The target is 6-carboxy-5,6,7,8-tetrahydropterin synthase from Lactobacillus.

Target sequence: MEKGRGSYKIISFLNAFTTFRMGNHIGSRNANTFEITCYIQTTKNFVTFSELEDAVNNVVRSLTDKDLNMLPKFANKDFSVEILTEYLAVMINNELFVNGNRLVKIEVAQSPTKIFCLDFE

Starting nanobody, numbered sequentially along the chain: QVQLQESGGGLVQAGGSLRLSCAASGSIFSSDPTGWYRQAPGKEREFVAAILIDGTDKYADSVKGRFTISRDNAKNTVYLQMNSLKPEDTAVYYCAVNSLFRSGRIYWGQGTQVTVSS

Computed backbone of the complex, before any changes:
Amino acid sequence: MEKGRGSYKIISFLNAFTTFRMGNHIGSRNANTFEITCYIQTTKNFVTFSELEDAVNNVVRSLTDKDLNMLPKFANKDFSVEILTEYLAVMINNELFVNGNRLVKIEVAQSPTKIFCLDFE
Amino acid sequence: QVQLQESGGGLVQAGGSLRLSCAASGSIFSSDPTGWYRQAPGKEREFVAAILIDGTDKYADSVKGRFTISRDNAKNTVYLQMNSLKPEDTAVYYCAVNSLFRSGRIYWGQGTQVTVSS
Repeated sequence: MEKGRGSYKIISFLNAFTTFRMGNHIGSRNANTFEITCYIQTTKNFVTFSELEDAVNNVVRSLTDKDLNMLPKFANKDFSVEILTEYLAVMINNELFVNGNRLVKIEVAQSPTKIFCLDFE
Repeated sequence: QVQLQESGGGLVQAGGSLRLSCAASGSIFSSDPTGWYRQAPGKEREFVAAILIDGTDKYADSVKGRFTISRDNAKNTVYLQMNSLKPEDTAVYYCAVNSLFRSGRIYWGQGTQVTVSS
């Protein structure tokens, strides 16, 4: 069995808004900075950090400065860091696939002390 | 667990066409990118085409305009239509699924040989 390759770590920051919900009422809108950490493995002999950064940031930019509660995946449901993390994982892994890369772990920090993690290994 | 089986390879003259099929024995989640890679002797496996979860098709530059990827969800099958084939398209073609939530790994088929003669 061949030994596994190391993982590449890409950190990105998502600036986005969330809107507090109380039943049917829309509460105050909050500005957030989420720290997104992706752990990526490649099937190639060589990969650049730039291609990995592009995959992650293409997804992050699609959400930047938006109200996350208004996105179709999150609309009419409670926003949660868990749901955001799952969405990011799916979309980032989709971007990685075309270059022979795969997401093996993702961490999304709602704040420096509140971090949700998905490990796919 | 997903098992993938490619078919439709063979020997073809330059300028000809082939259609590859990839049948999956397990469900493929809509969240799982699915596509084709190829490997020529002595070369690294390279990306050919994929269907992404947003419905977008992606192609390697070397095959754009000649190859078309498609999917029949009812049959759990992905196709690669290869037109205007060139000798440099000669390779073993692999179907691949990146099953993020099923185990976080890329599942590969056994491959099907495509040989393009001049």

All structures here are computed, as is every verdict on whether a mutation helps, harms or preserves binding; none is measured.

## Variant 1

What does Ala50→Trp/Leu100→Ile do to the nanobody?

Result: The modelled interaction gets much weaker. In the parent sequence, Ala50 in CDR2 touches target Phe97, while Leu100 in CDR3 rests against target Ala89, Val90, Asn93 and Phe120. The variant has no reliable bound model, so crowding by tryptophan or a poor fit of the β-branched isoleucine are only guesses.

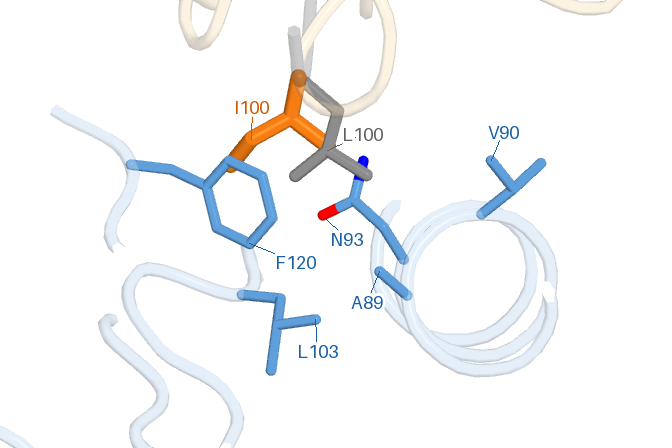
Leu100→Ile near target Ala89, Val90, Asn93 and Phe120, with the old side chain gray, the new one orange and target residues blue. Dashes in these pictures mark polar contacts in a single prediction; the text goes by what most predictions agree on, which may be fewer bonds.

## Variant 2

How does Leu52→Val/Phe101→Leu fare?

Result: A large loss of binding is predicted. Leu52 in CDR2 normally meets target Asn94 and Val98, and Phe101 in CDR3 meets target Val90 and Phe120. Smaller side chains may fall short of these surfaces, but no dependable pose emerges to show it.

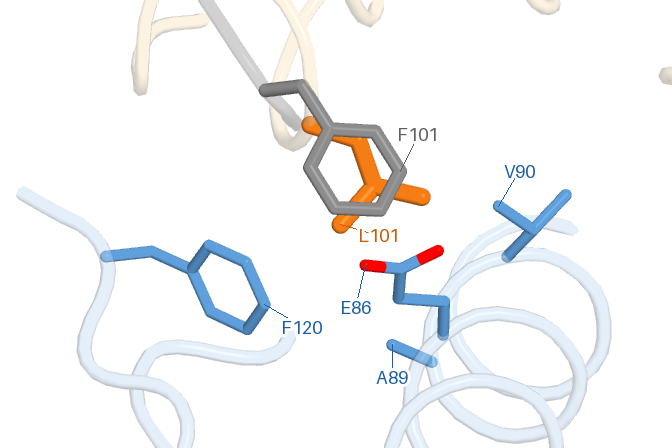
Phe101→Leu beside target Glu86, Val90 and Phe120.

## Variant 3

What follows from Ile53→Leu in CDR2?

Result: This mutation is predicted to be damaging. Ile53 lies against target Met91 and Asn94, and its backbone hydrogen-bonds to Asn94. Leucine touches only Val90. The binder's Tyr37, Glu44 and Leu52 also lose contacts, suggesting that moving one branch point shifts how the nanobody sits.

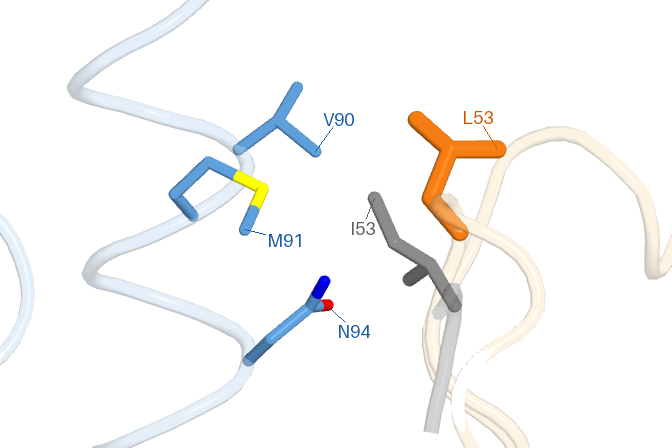
Ile53→Leu with target Val90, Met91 and Asn94.

## Variant 4

What happens with Asn98→Tyr/Phe101→Trp, both in CDR3?

Result: The modelled interaction gets weaker. Binder Asn98 hydrogen-bonds to target Asn93 and leans on Phe97, an arrangement a bulky ring might disrupt. With the bound position uncertain and residue 101 also enlarged, neither mutation can be singled out.

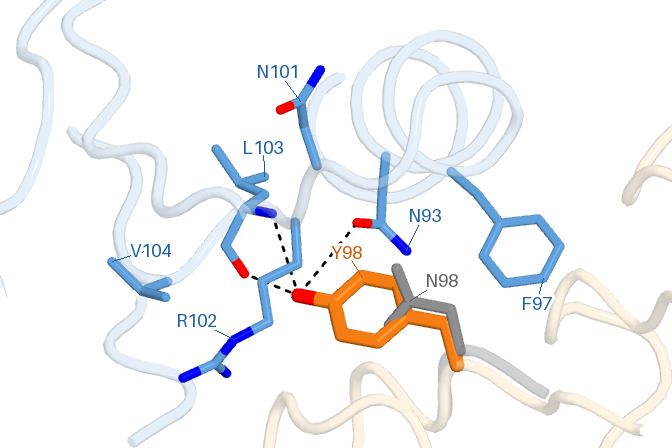
Asn98→Tyr near target Asn93, Phe97 and Arg102.

## Variant 5

How does CDR3 respond to Leu100→Ile/Gly104→Leu?

Result: The pair is predicted to be very damaging. The backbone of Gly104 hydrogen-bonds to target Arg102 and to the backbone of Phe120, a close approach that may leave little room for leucine. Ile100 could also be responsible, and no trustworthy model separates the two.

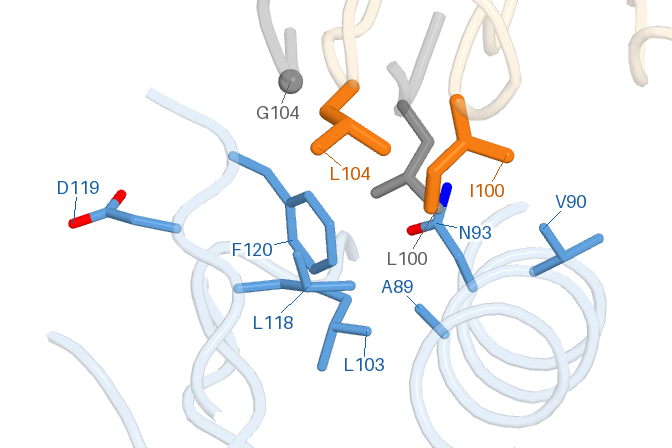
Leu100→Ile/Gly104→Leu near target Val90, Leu103 and Phe120.

## Variant 6

What is the effect of Thr34→Trp/Leu100→Ser?

Result: Predicted binding falls sharply. Thr34 in CDR1 only grazes target Phe97, whereas Leu100 covers a largely hydrophobic patch that small, polar serine would probably leave exposed. The variant cannot be placed with confidence, and tryptophan may contribute too.

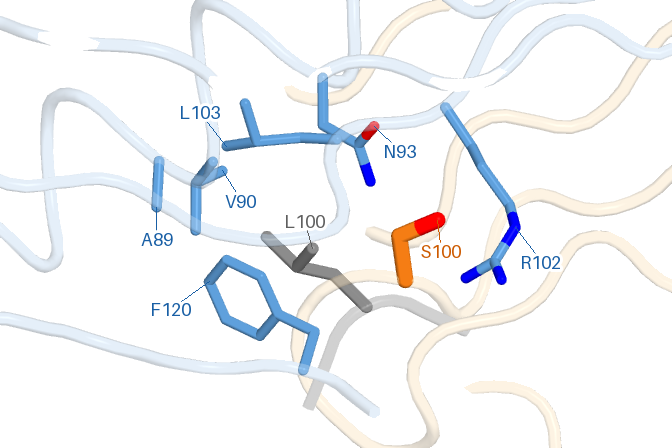
Leu100→Ser near target Ala89, Val90, Asn93 and Phe120.

## Variant 7

What comes of Lys58→Arg/Phe101→Trp?

Result: The modelled interaction gets stronger, and this becomes the parent sequence. In CDR2, Arg58 keeps lysine's contact with target Val98 and adds a salt bridge to Glu95. Trp101 retains target Val90 and Phe120 while its larger ring also reaches Glu86 and Leu118. Either gain could outweigh binder Leu52 slipping off Val98. Trp101 is evidently compatible with the site, which casts suspicion on Tyr98 in variant 4.

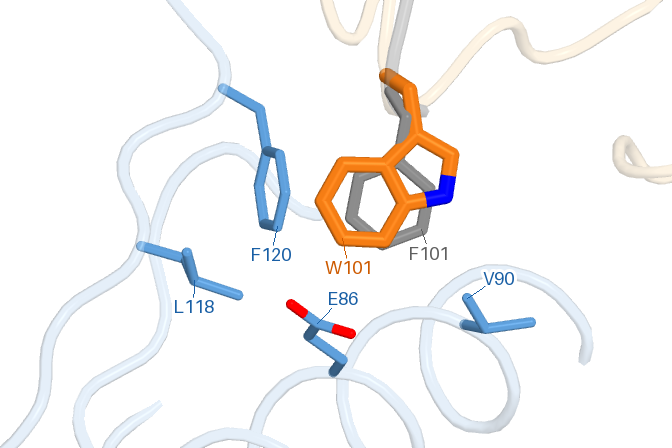
Phe101→Trp with target Glu86, Val90, Leu118 and Phe120.

## Variant 8

What does Gly104→Val do on its own?

Result: It is predicted to be severely damaging. The backbone hydrogen bond to target Arg102 disappears, valine finds no stable partner, and binder Trp101 loses target Leu118. A β-branched residue may prevent the loop shape that glycine allows.

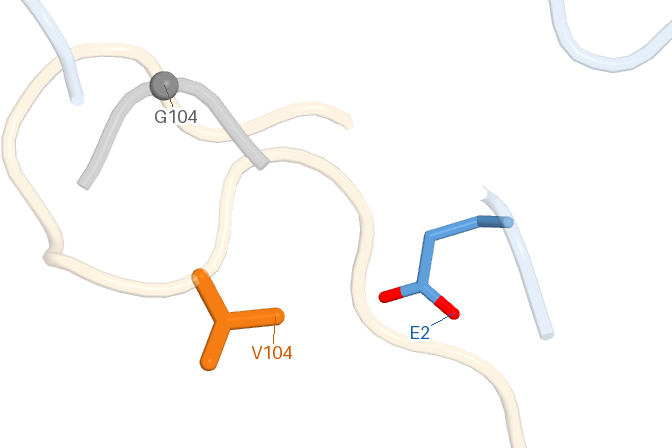
Gly104→Val and target Glu2, with the parent binder overlaid on the variant's pose.

## Variant 9

How does Leu52→Tyr/Ser103→Ala compare with the parent sequence?

Result: Computed binding weakens. Tyr52 still touches target Asn94 and adds a hydrogen bond to its backbone, but neighbouring Ile53 loses its packing against target Val90 and Asn94. Residue 103 in CDR3 only skims the target as either serine or alanine. The new bond may thus come at the expense of CDR2's fit.

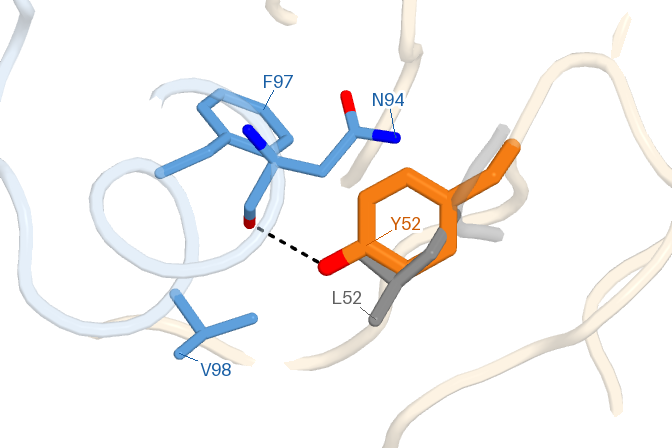
Leu52→Tyr beside target Asn94, Phe97 and Val98.

## Variant 10

What changes with Pro33→Asn in CDR1?

Result: The mutation is predicted to be advantageous and is carried forward. Proline simply rests on target Asn94 and Phe97; asparagine keeps the Phe97 contact and hydrogen-bonds to Asn94, plausibly a better match for that polar amide. Elsewhere, binder Leu52 regains target Val98 and Ile106 reaches Phe97, though Ile53 leaves Asn94.

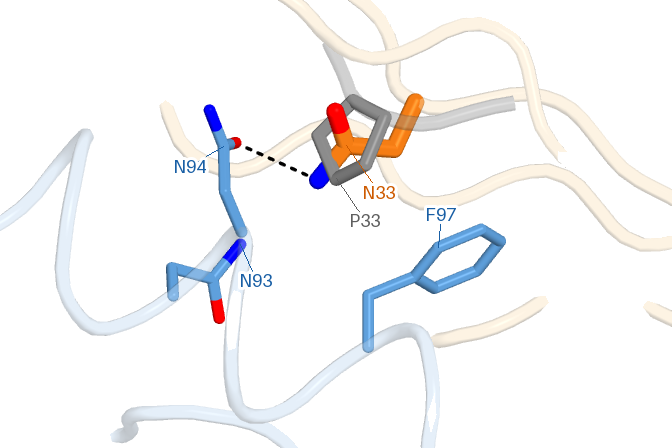
Pro33→Asn with target Asn93, Asn94 and Phe97.

## Variant 11

Where does Gly35→Trp/Asn98→Leu lead?

Result: The modelled interaction becomes far weaker. Gly35 in CDR1 brushes target Phe97, where tryptophan may not fit, and leucine cannot reproduce Asn98's side-chain hydrogen bond to target Asn93. Both explanations remain tentative without a credible bound pose.

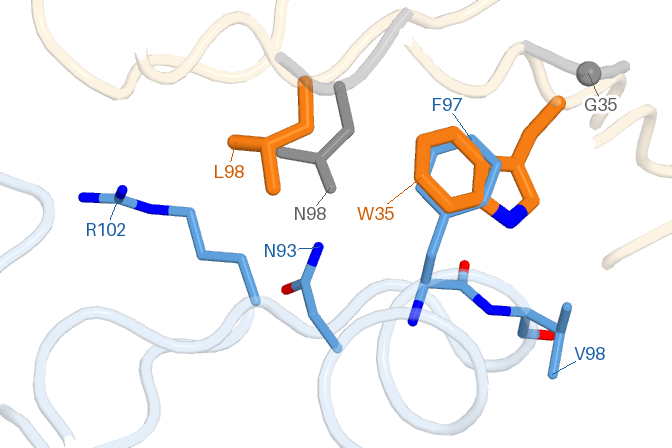
Gly35→Trp/Asn98→Leu near target Asn93 and Phe97, with the variant overlaid on the parent's pose.

## Variant 12

What does Leu52→Asn/Arg58→Lys do in CDR2?

Result: A steep drop in binding is predicted. Asn52 still touches target Asn94, and Lys58 keeps the salt bridge to Glu95, but both positions lose Val98. Uncovering that hydrophobic side chain is a likely cost.

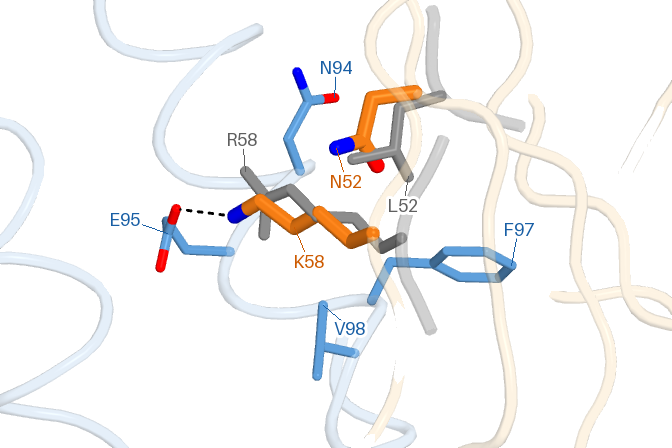
Leu52→Asn/Arg58→Lys with target Asn94, Glu95 and Val98.

## Variant 13

How does the nanobody take Thr34→Leu/Leu100→Tyr?

Result: This combination is predicted to be highly damaging. Residue 34 remains marginal to the interface. Tyr100 keeps target Ala89, Val90 and Phe120 but loses Asn93. The ring may fit less well than leucine, although this small contact change hardly explains so large a loss.

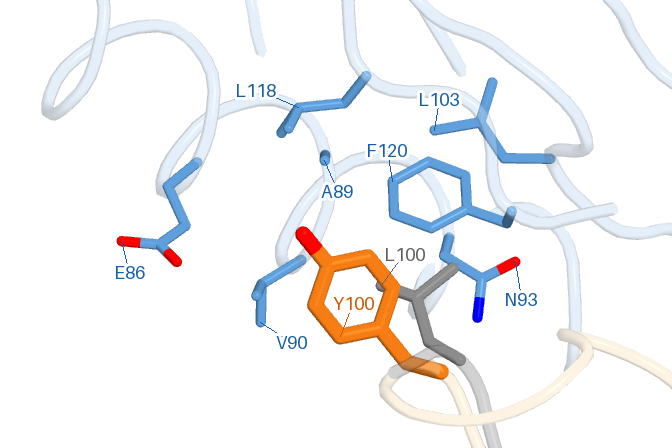
Leu100→Tyr among target Ala89, Val90, Asn93 and Phe120.

## Variant 14

What difference does Arg105→Lys in CDR3 make?

Result: It is predicted to be tolerated, with essentially no change, and the parent sequence keeps arginine. Both side chains are positive and make only glancing contact with target Arg102.

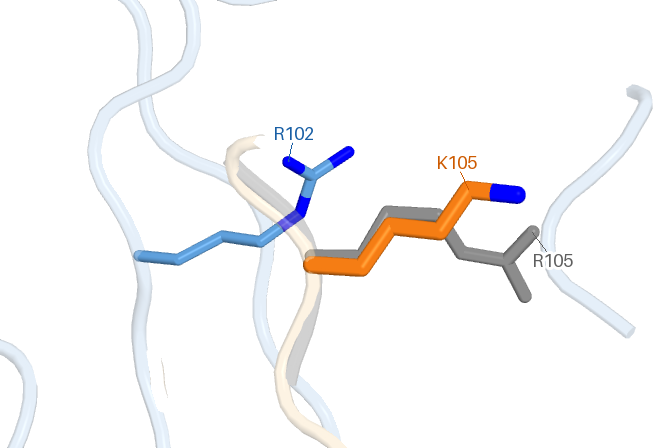
Arg105→Lys near target Arg102.

## Variant 15

What happens with Gly104→Phe?

Result: The modelled interaction weakens. Phenylalanine gives up the backbone bond to target Arg102 and settles against Ala89, Val90, Asn93, Leu103 and Phe120. Binder Leu100 moves from Ala89 and Asn93 toward Glu86, which Trp101 loses. Although binder Ser103 now bonds to Arg102, Arg105 comes close to that like charge. The ring seems to compete with Leu100 for the same patch.

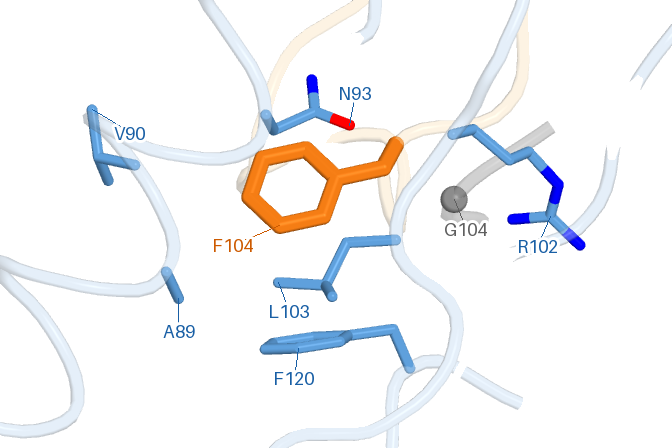
Gly104→Phe with target Ala89, Val90, Asn93, Leu103 and Phe120.

## Variant 16

How does Trp101→Arg/Gly104→Trp perform?

Result: Binding is predicted to decline. Arg101 holds none of tryptophan's contacts, even with acidic target Glu86. Trp104 trades the Arg102 bond for packing on target Val90, Asn93, Leu103 and Phe120, while binder Leu100 loses Ala89 and Val90. New hydrogen bonds from binder Ser103 apparently cannot compensate.

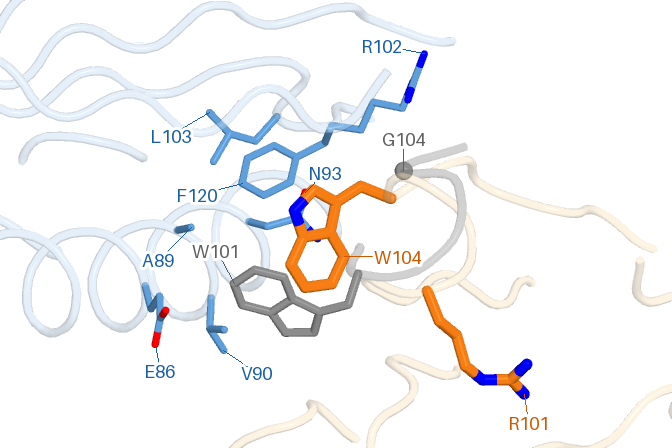
Trp101→Arg/Gly104→Trp near target Glu86, Val90, Leu103 and Phe120.

## Variant 17

What results from Asn98→Gln/Gly104→Ser?

Result: The modelled interaction strengthens, and both mutations are kept. Gln98 preserves the hydrogen bond to target Asn93 and the contact with Phe97. Ser104 touches and hydrogen-bonds to target Arg102, and also bonds to the backbones of Leu103 and Phe120. Binder Leu100 loses target Ala89, and Ile106 loses Arg102. Serine's small, polar side chain is a plausible source of the gain, but neither mutation is tested alone.

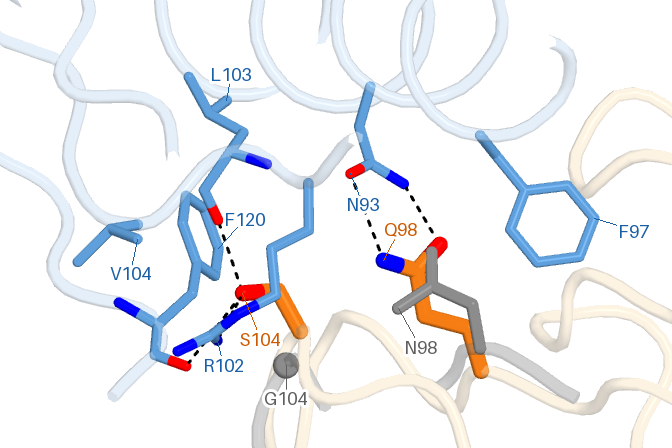
Asn98→Gln/Gly104→Ser with target Asn93, Phe97, Arg102, Leu103 and Phe120.

## What the target wants

The best design is variant 17, which carries Pro33→Asn/Lys58→Arg/Asn98→Gln/Phe101→Trp/Gly104→Ser. Its interface is confidently modelled, and its predicted binding is far stronger than the starting nanobody's.

Final sequence: QVQLQESGGGLVQAGGSLRLSCAASGSIFSSDNTGWYRQAPGKEREFVAAILIDGTDRYADSVKGRFTISRDNAKNTVYLQMNSLKPEDTAVYYCAVQSLWRSSRIYWGQGTQVTVSS

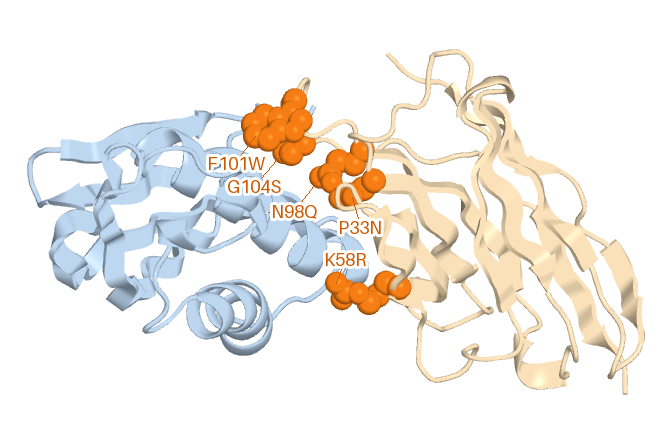
The final complex, with the target pale blue, the binder pale orange and side chains that differ from the start as orange spheres.

The predictions favor hydrophobic cover for the target's helical face and nearby Phe120. Binder Leu100 and a large aromatic at 101 share target Val90 and Phe120, with Ile53 also on Val90. Ala50, Leu52 and Ile106 gather around target Phe97, and Phe47 and Leu52 cover Val98. Framework Tyr37, never varied, bonds to the backbone of target Phe97 and Gly100.

They also favor well-placed polar partners: an amide at binder position 33 for target Asn94, another at 98 for Asn93, and arginine at 58 for Glu95 and Val98. Position 104 appears to need a small residue, serine or glycine, that can bond to target Arg102.

The predictions argue against hydrophobic side chains at 104 and leucine at 53. Replacing Leu52 or Leu100, removing the amide at 98, or adding bulk at 34, 35 or 50 also looks risky, though those mutations appear only in pairs.